Acidic side chains lie close beside nonpolar patches on the helices of this target, an Hpt domain-containing protein from Myxococcia. A binder must cover the greasy surface without stripping water from charged groups and leaving them unpartnered. Here a nanobody was altered round by round, each variant being compared with the running best. The structures and binding effects all came from a prediction model, so they are plausible estimates, not measurements.

The target sequence was: MSERKPPIRSTQEDVPDLVQAIDRFVIGLAERIDAIQDAELQASLAELGRLAGALAGDADRLGYPGLALVARNAVSASTDGKRDAVQDAVVELTEIAQRVRQGHRGAA

The starting nanobody was: QVQLQESGGGLVQAGGSLRLSCAASERTFSRYAMGWFRQGPGKEREFAAAISPRGGTTYYADSVKGRFTISRDNDKNTVYLQMNSLKPDDTAVYYCAAIRYNRLNGYDRPSYYTYWGQGTQVTVSS

In silico complex, binder last:
């Protein structure tokens, strides 16, 4: 079950007005994911939901619909108080965020 | 708490192969990133390979890239390191390590890993 997943590129990568915003989003992505992980480790589900919600909005705007979907799943799980679902969502979020970084770094 | 047990080490001639295994005592193993680190004689512990919790992303030190393959079987709570084309410089104690959620910039840092096995010796002779 060790299938490698391909890098993820922004669906908006060819929009000149968004190039800088996408770059800054991807550069900052590791810190945002770390904060979400820390919120889960501290059982701070309200904070996790806030961070994941903000991430989802930015991801939608900047052309990362898969990342946005996984971030919204984390919001829903945190709202429902379902700790196991939150943990699984954070795992998936971390993995898709790395694919986003790989897609951006490989393109630059 | 996660307990890790490495196996599969031993003596092998240069050019040979070994497969290391690391069994984990953790019901939620699929939420953990796993890494292999190694420490050779007179050297600091160094990164060899890492794999994300669901196996979608793998990472390798430049010195082992193309020769080593990390994999995991989450149904068996086990991570593997297939080591091919072994060289004397690969002689080391190999450690399995685990952390819940891999840091995106810290997968190769020993200080980021929370749980460690006791290590297994790999010796590569000329």
């Amino acid at each position: 079950m060790s299938e490698r997943k391909p890098p993820i590129r922004s669906t908006q990568e060819d929009v000149p007005d968004l190039v800088q915003a996408i770059d800054r989003f991807v550069i900052g992505l590791a810190e945002r994911i770390d904060a979400i992980q820390d919120a889960e480790l501290q059982a701070s589900l309200a904070e996790l939901g806030r961070l994941a919600g903000a991430l989802a909005g930015d991801a939608d705007r900047l052309g990362y619909p898969g990342l946005a979907l996984v971030a919204r799943n984390a919001v829903s799980a945190s709202t429902d108080g379902k700790r196991d679902a939150v943990q699984d969502a954070v795992v998936e979020l971390t993995e898709i965020a790395q694919r986003v970084r790989q897609g951006h770094r490989g393109a630059a | 708490q996660v307990q890790l047990q490495e196996s599969g080490g031993g003596l092998v001639q240069a050019g040979g192969s070994l497969r290391l295994s690391c069994a984990a005592s953790e019901r939620t193993f699929s939420r953990y990133a796993m890494g292999w680190f190694r420490q050779g004689p007179g050297k600091e512990r160094e990164f060899a390979a890492a794999i994300s919790p669901r196996g979608g992303t793998t990472y390798y030190a430049d010195s082992v890239k193309g020769r080593f393959t990390i994999s995991r079987d989450n149904d068996k709570n086990t991570v593997y390191l297939q080591m091919n084309s072994l060289k004397p410089d690969d002689t080391a104690v190999y450690y399995c390590a685990a952390i819940r959620y891999n840091r995106l910039n810290g997968y190769d840092r020993p200080s980021y890993y929370t749980y460690w096995g006791q290590g297994t010796q790999v010796t590569v002779s000329s």

Numbering runs sequentially along each chain, without an antibody scheme. At the start, the binder's CDR3 lay across the target's helices, with Tyr101 and Leu104 touching nonpolar residues and Arg100 and Arg103 pairing with acids. CDR2 met the target around Val91 and Glu95, while Arg31 of CDR1 reached its Asp84 and Asp88.

Round 1 combined Y59L in CDR2 with N102F in CDR3, and the predicted effect was positive. Tyr59 had rested against the target's Gln98, whereas leucine made no lasting contact. Phe102 kept asparagine's backbone hydrogen bond to the target's Gln37, and nearby Arg100 gained contacts with the target's Leu41 and Gln87. The loop may have settled better, though neither change could be credited alone. Both were carried forward.

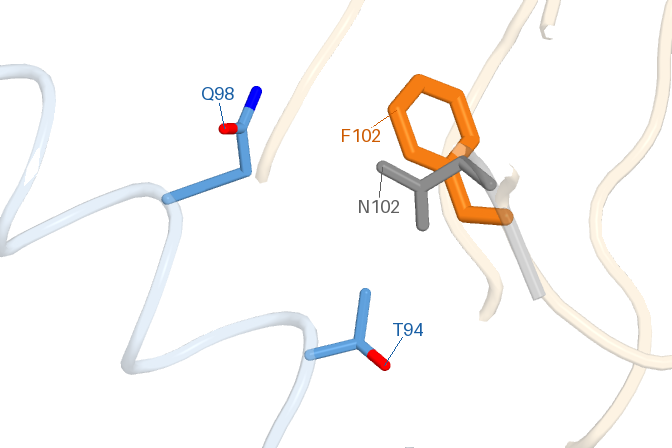
N102F is shown near Thr94 and Gln98, with the old side chain gray, the new one orange and target residues blue. In every panel, a dashed line is a polar contact in that particular model; the text goes by what most predictions agree on, which may be fewer bonds.

With G56A and R103E, round 2 was predicted to bind far worse. Gly56 had only grazed the target, but Arg103 had touched its Asp34, hydrogen-bonded to Gln37 and formed a salt bridge with Asp38. The variant had no reliable pose, plausibly because glutamate brought negative charge to two aspartates.

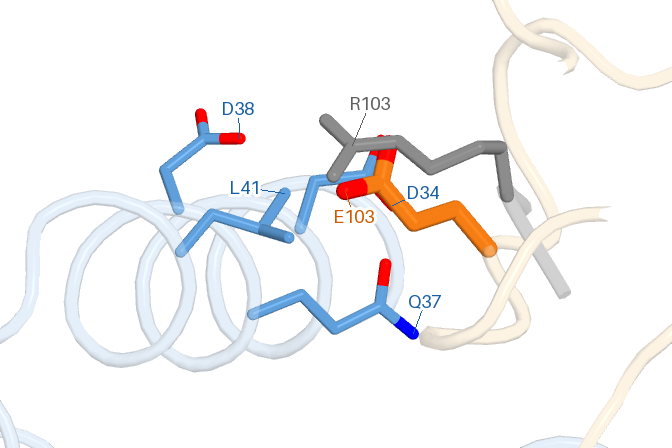
R103E is overlaid on the earlier pose beside the target's Asp34, Gln37 and Asp38.

Round 3 tried R103N alone, with a strongly negative predicted effect. No dependable binding arrangement emerged. Asparagine can hydrogen-bond, but it is short and neutral, so reach or charge probably mattered opposite the target's Asp38.

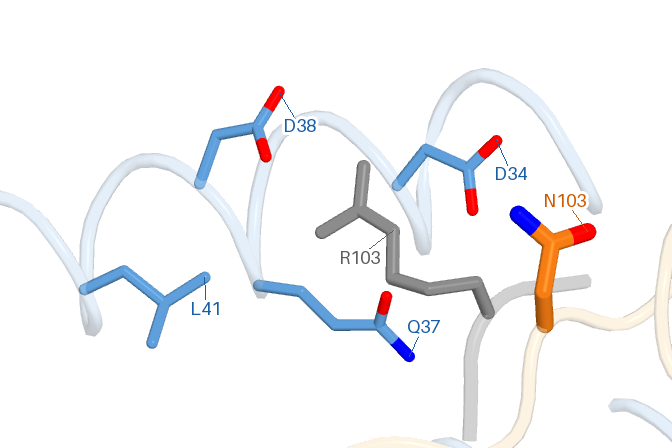
R103N is shown with the target's Asp34, Gln37, Asp38 and Leu41.

R54K, T57S, F102S and N105D came together in round 4, which was predicted to bind much more weakly. The model could not place the variant with confidence. Asn105 had hydrogen-bonded to the target's Asp34, which an aspartate might repel, but the CDR2 changes and the loss of Phe102's ring could also have contributed.

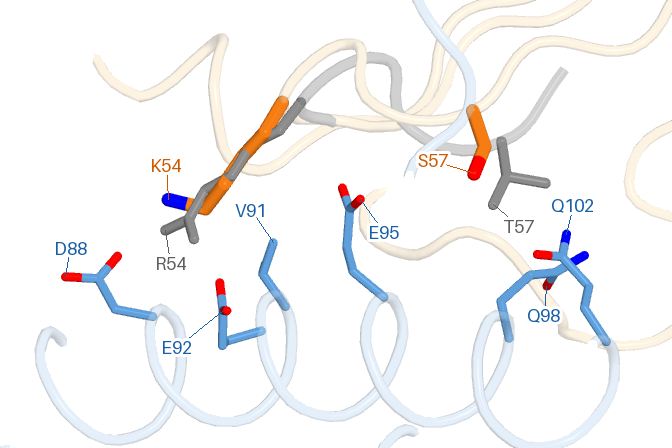
R54K and T57S appear near the target's Val91, Glu95 and Gln98.

In round 5, R103K left predicted binding essentially unchanged. Lysine preserved the hydrogen bond to the target's Gln37 and the salt bridge to Asp38, giving up only the packing on Asp34. Set beside asparagine, this suggested that a long, positive side chain was what counted. The running best kept arginine.

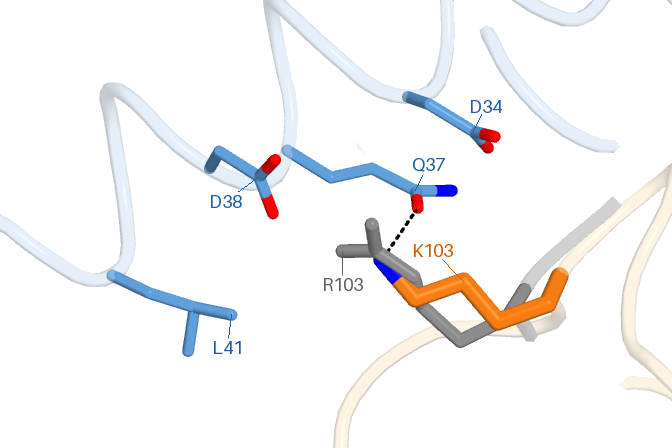
R103K is drawn with the target's Asp34, Gln37 and Asp38.

Round 6 introduced P53M, R54M, Y101N and R103M, and the predicted effect was sharply negative. Tyr101 had lain against the target's Leu41, Val90 and Val91 while hydrogen-bonding to Glu40. Asparagine could hardly cover that area, and methionine at 103 could form no salt bridge. With the pose uncertain, the four effects were inseparable.

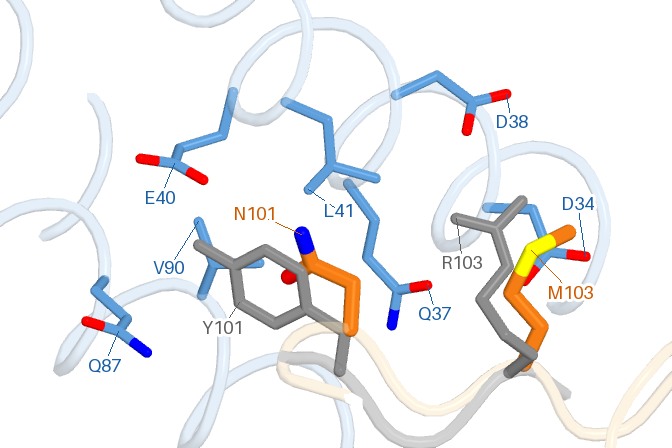
Y101N and R103M are superimposed on the earlier pose near the target's Asp38, Glu40, Leu41 and Val90.

The G55L and F102S variant of round 7 was predicted to bind far worse. Gly55 had barely brushed the target's Ser2, and Phe102 had bonded through its backbone, so those contacts did little to explain why no convincing pose remained. Either change might have altered a loop's shape.

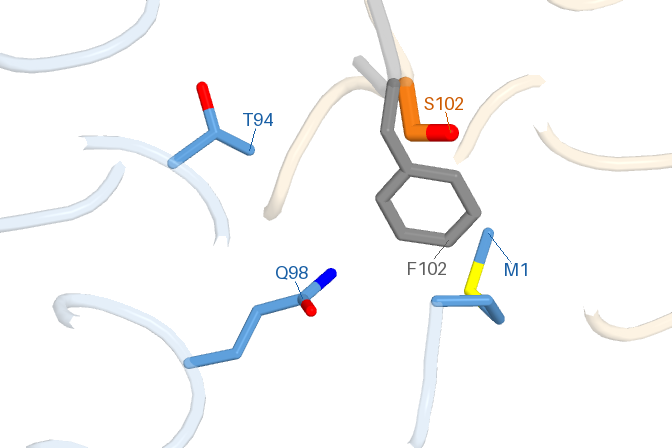
F102S is shown with the target's Met1, Thr94 and Gln98.

Round 8 paired G55H with R103K and was predicted to bind more weakly. His55 only skimmed the target's Lys5 and Glu95, and Lys103 kept its salt bridge, but Leu104 and Asn105 lost their hydrogen bonds to the target's Asp34. Because R103K alone had been neutral, histidine was the likelier cause.

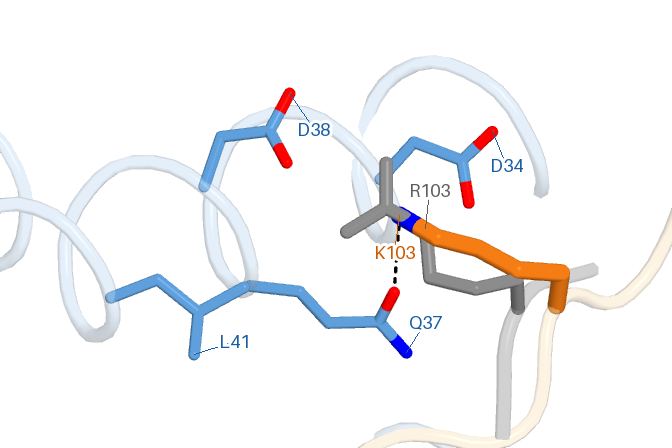
R103K appears beside the target's Asp34, Gln37, Asp38 and Leu41.

For F102Y, in round 9, the predicted effect was strongly negative. The backbone bond to the target's Gln37 survived, yet Leu104 and Asn105 again let go of Asp34, with Leu104 instead contacting the target's Arg101. One added hydroxyl may have displaced the loop, although the contacts did not fully explain so large a penalty.

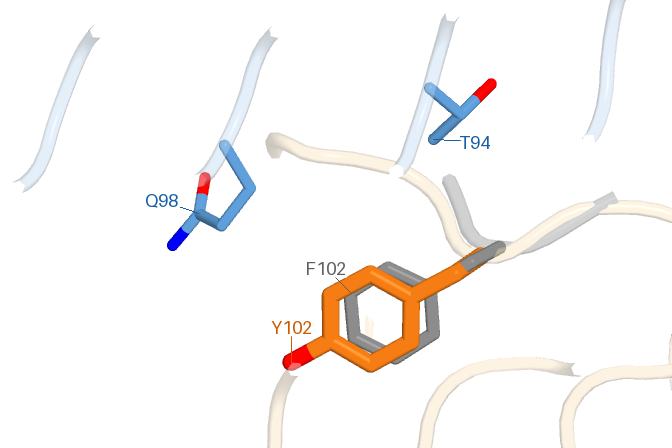
F102Y is drawn near the target's Thr94 and Gln98.

Round 10, with R31Y and G55L, was predicted to bind worse. Tyrosine exchanged Arg31's salt bridges with the target's Asp84 and Asp88 for packing and a hydrogen bond to Asp88, while Leu55 found no steady partner. Either could have been costly. That Leu55 allowed a pose here cast suspicion on Ser102 in round 7.

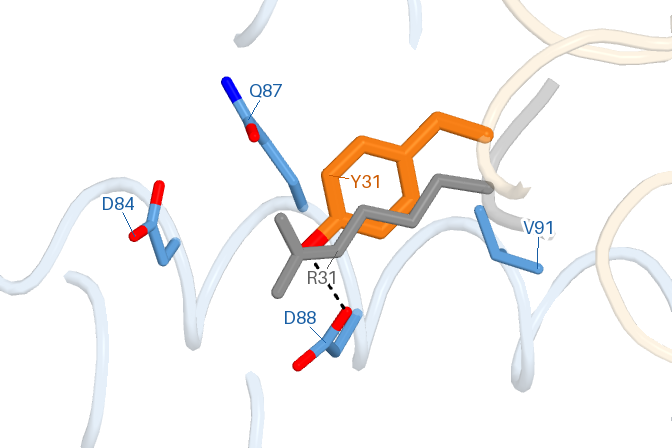
R31Y is shown with the target's Asp84, Gln87 and Asp88.

Y101H had a negative predicted effect in round 11. Histidine retained the hydrogen bond to the target's Glu40 and still touched Leu41 and Val90, but no longer reached Gln87 or Val91. The smaller, more polar ring apparently covered this patch less well.

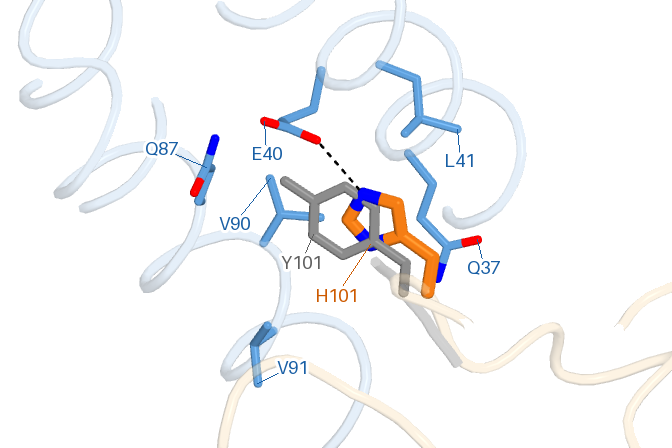
Y101H appears among the target's Glu40, Leu41, Gln87, Val90 and Val91.

Round 12 made the CDR2 change P53L, and the variant was predicted to bind more tightly. Like proline, leucine packed against the target's Val91. Neighboring Arg54 gained a salt bridge to the target's Glu95, and Arg31 gained hydrogen bonds to Gln87 as Arg100 lost one. Leucine may have fitted the valine better or freed the backbone. It joined the running best.

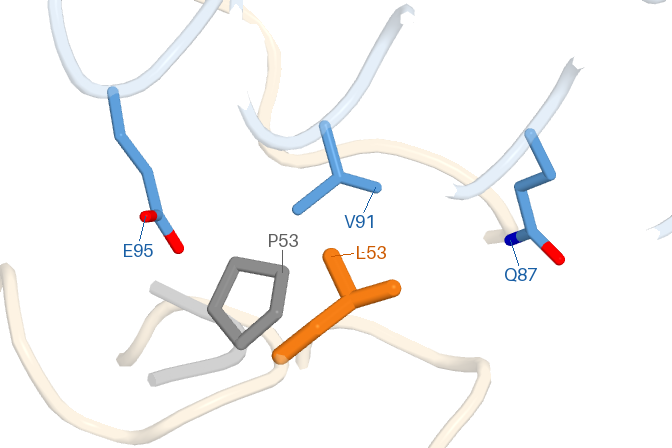
P53L is drawn with the target's Gln87, Val91 and Glu95.

L53I and N105A, in round 13, gave a design predicted to bind worse. Ile53 still touched the target's Val91, and Ala105 added packing on Ala30 and Glu31 while keeping the backbone bond to Asp34. However, Arg31 and Arg100 lost backbone bonds to the target's Gln87. Isoleucine's branching near the backbone may have fitted poorly, but it was not tested alone.

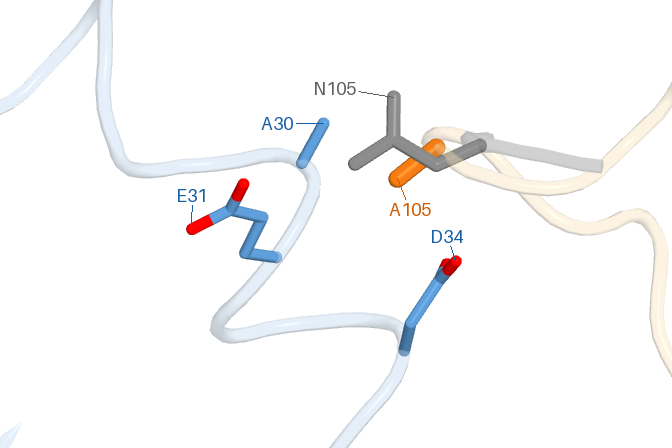
N105A is shown beside the target's Ala30, Glu31 and Asp34.

Round 14 brought G55I and Y101D, with a heavily negative predicted effect. No trustworthy pose was found. Aspartate removed Tyr101's broad ring and would have put like charge near the target's Glu40. Isoleucine may also have strained CDR2, where Gly55's backbone had bonded to the target's Ser2.

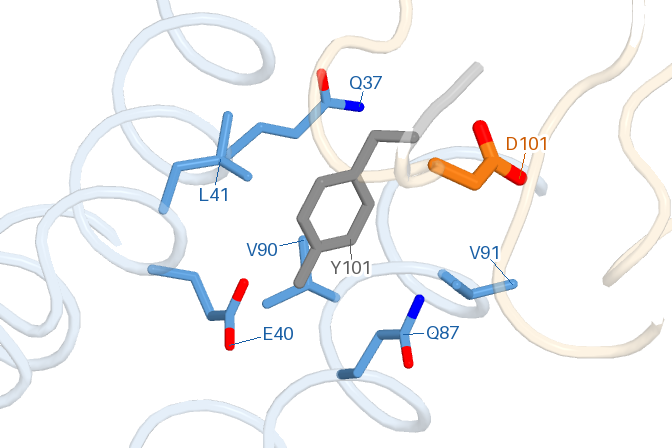
Y101D is laid onto the earlier pose near the target's Glu40, Leu41, Val90 and Val91.

Round 15 combined R31K, I99M, N105A and Y112L, and was predicted to bind better. Lys31 gave up arginine's contacts, and positions 99 and 112 had no steady ones before or after. Ala105 again nestled against the target's Ala30 and Glu31, while Gly106 gained a backbone bond to Asp34. Arg100 lost its salt bridge to the target's Glu40 but also escaped a close approach to the like-charged Arg83. All four changes were kept, with no way to divide the credit.

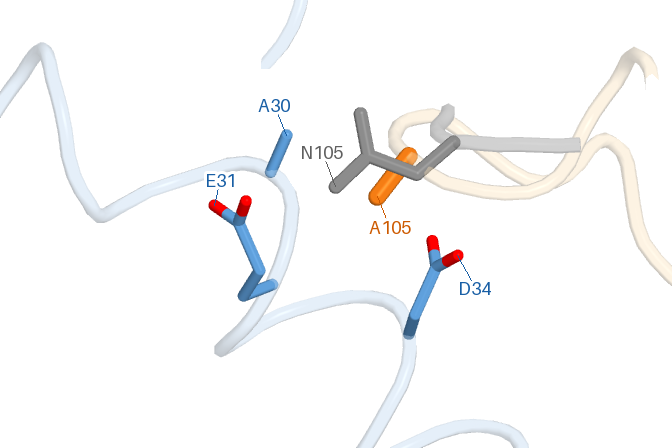
N105A appears with the target's Ala30, Glu31 and Asp34.

After R100L, Y101N, R103L and A105L in round 16, binding was predicted to be far weaker. The variant could not be positioned reliably. Losing Tyr101's ring and Arg103's salt bridges to the target's Asp34 and Asp38 was probably more than added hydrophobicity could repay.

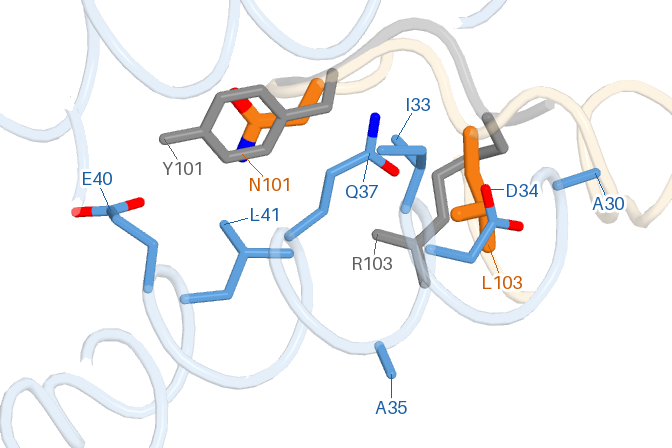
Y101N and R103L are overlaid on the earlier pose near the target's Asp34, Gln37, Glu40 and Leu41.

Round 17 tried T57Q, R100Q, Y101L and R103Y, and the predicted effect was strongly negative. Gln57 added contact with the target's Glu95, but Gln100 lacked arginine's bond to Gln87, and Leu101 touched only Gln37. Tyr103 offered a hydrogen bond to the target's Asp38 in place of two salt bridges. Together these losses likely weakened CDR3's hold.

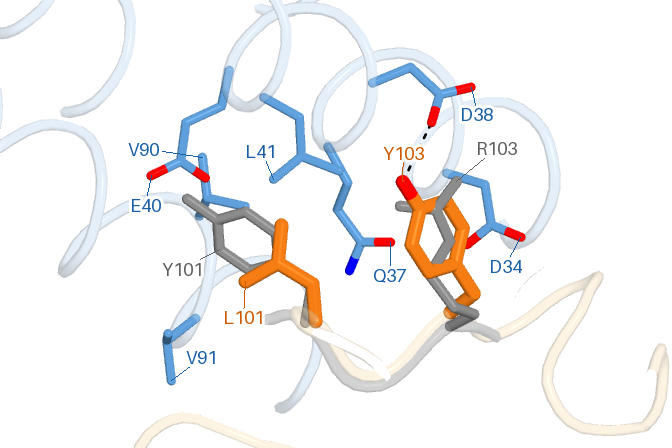
Y101L and R103Y are shown with the target's Asp34, Gln37, Asp38 and Glu40.

In round 18, A105L with P110A was predicted to bind much worse. Leu105 made the same contacts as alanine, and position 110 had no lasting ones, but Gly106 lost its bond to the target's Asp34, and Thr57 and Leu104 left Gln98. Extra bulk or the loss of proline's rigidity may have shifted CDR3.

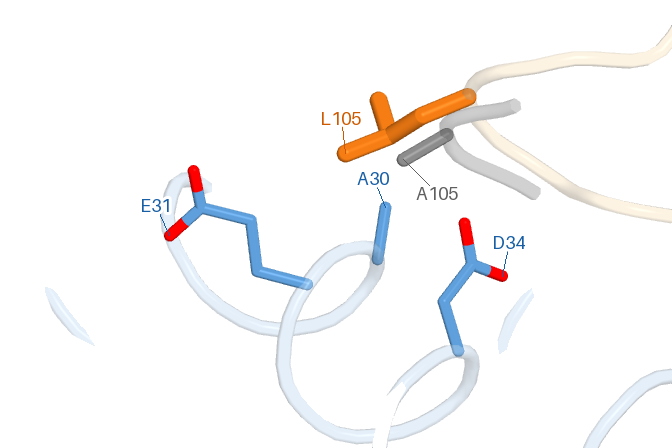
A105L is drawn beside the target's Ala30, Glu31 and Asp34.

The overall best came from round 15 and carried R31K, P53L, Y59L, I99M, N102F, N105A and Y112L. It was predicted to bind far better than the start, with a confidently modelled interface.

Its sequence was: QVQLQESGGGLVQAGGSLRLSCAASERTFSKYAMGWFRQGPGKEREFAAAISLRGGTTLYADSVKGRFTISRDNDKNTVYLQMNSLKPDDTAVYYCAAMRYFRLAGYDRPSLYTYWGQGTQVTVSS

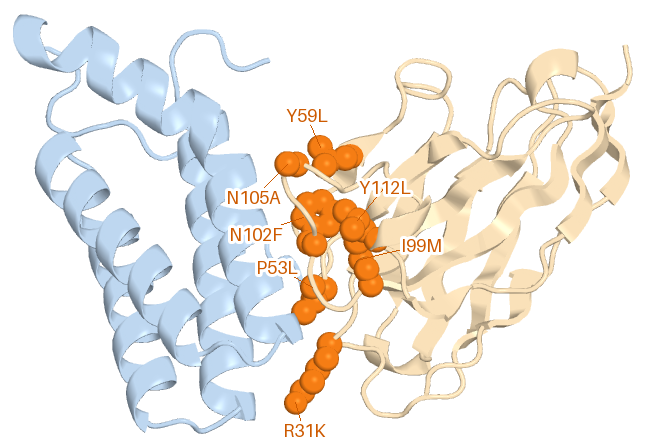
The final complex shows the target in pale blue, the binder in pale orange and the side chains that differ from the start as orange spheres.

For this target, the predictions favored an interface carried mainly by CDR3. They preferred tyrosine at binder position 101, spanning the target's Leu41, Val90 and Val91 and bonding to Glu40, and a long positive side chain at 103, facing Asp34 and Asp38. Phenylalanine suited 102. Leu104, never varied, covered the target's Ala30, Ile33 and Thr94, while alanine at 105 accompanied a run of backbone bonds from residues 104 to 106 to Asp34. Support came from Arg100 against the target's Leu41 and Gln87, Leu53 on Val91 and Arg54 at Glu95. The predictions argued against smaller residues at 101, neutral or acidic ones at 103 and tyrosine at 102. Less certainly, since these came with other changes, they also disfavored serine at 102, aspartate or leucine at 105, and bulky replacements for Gly55.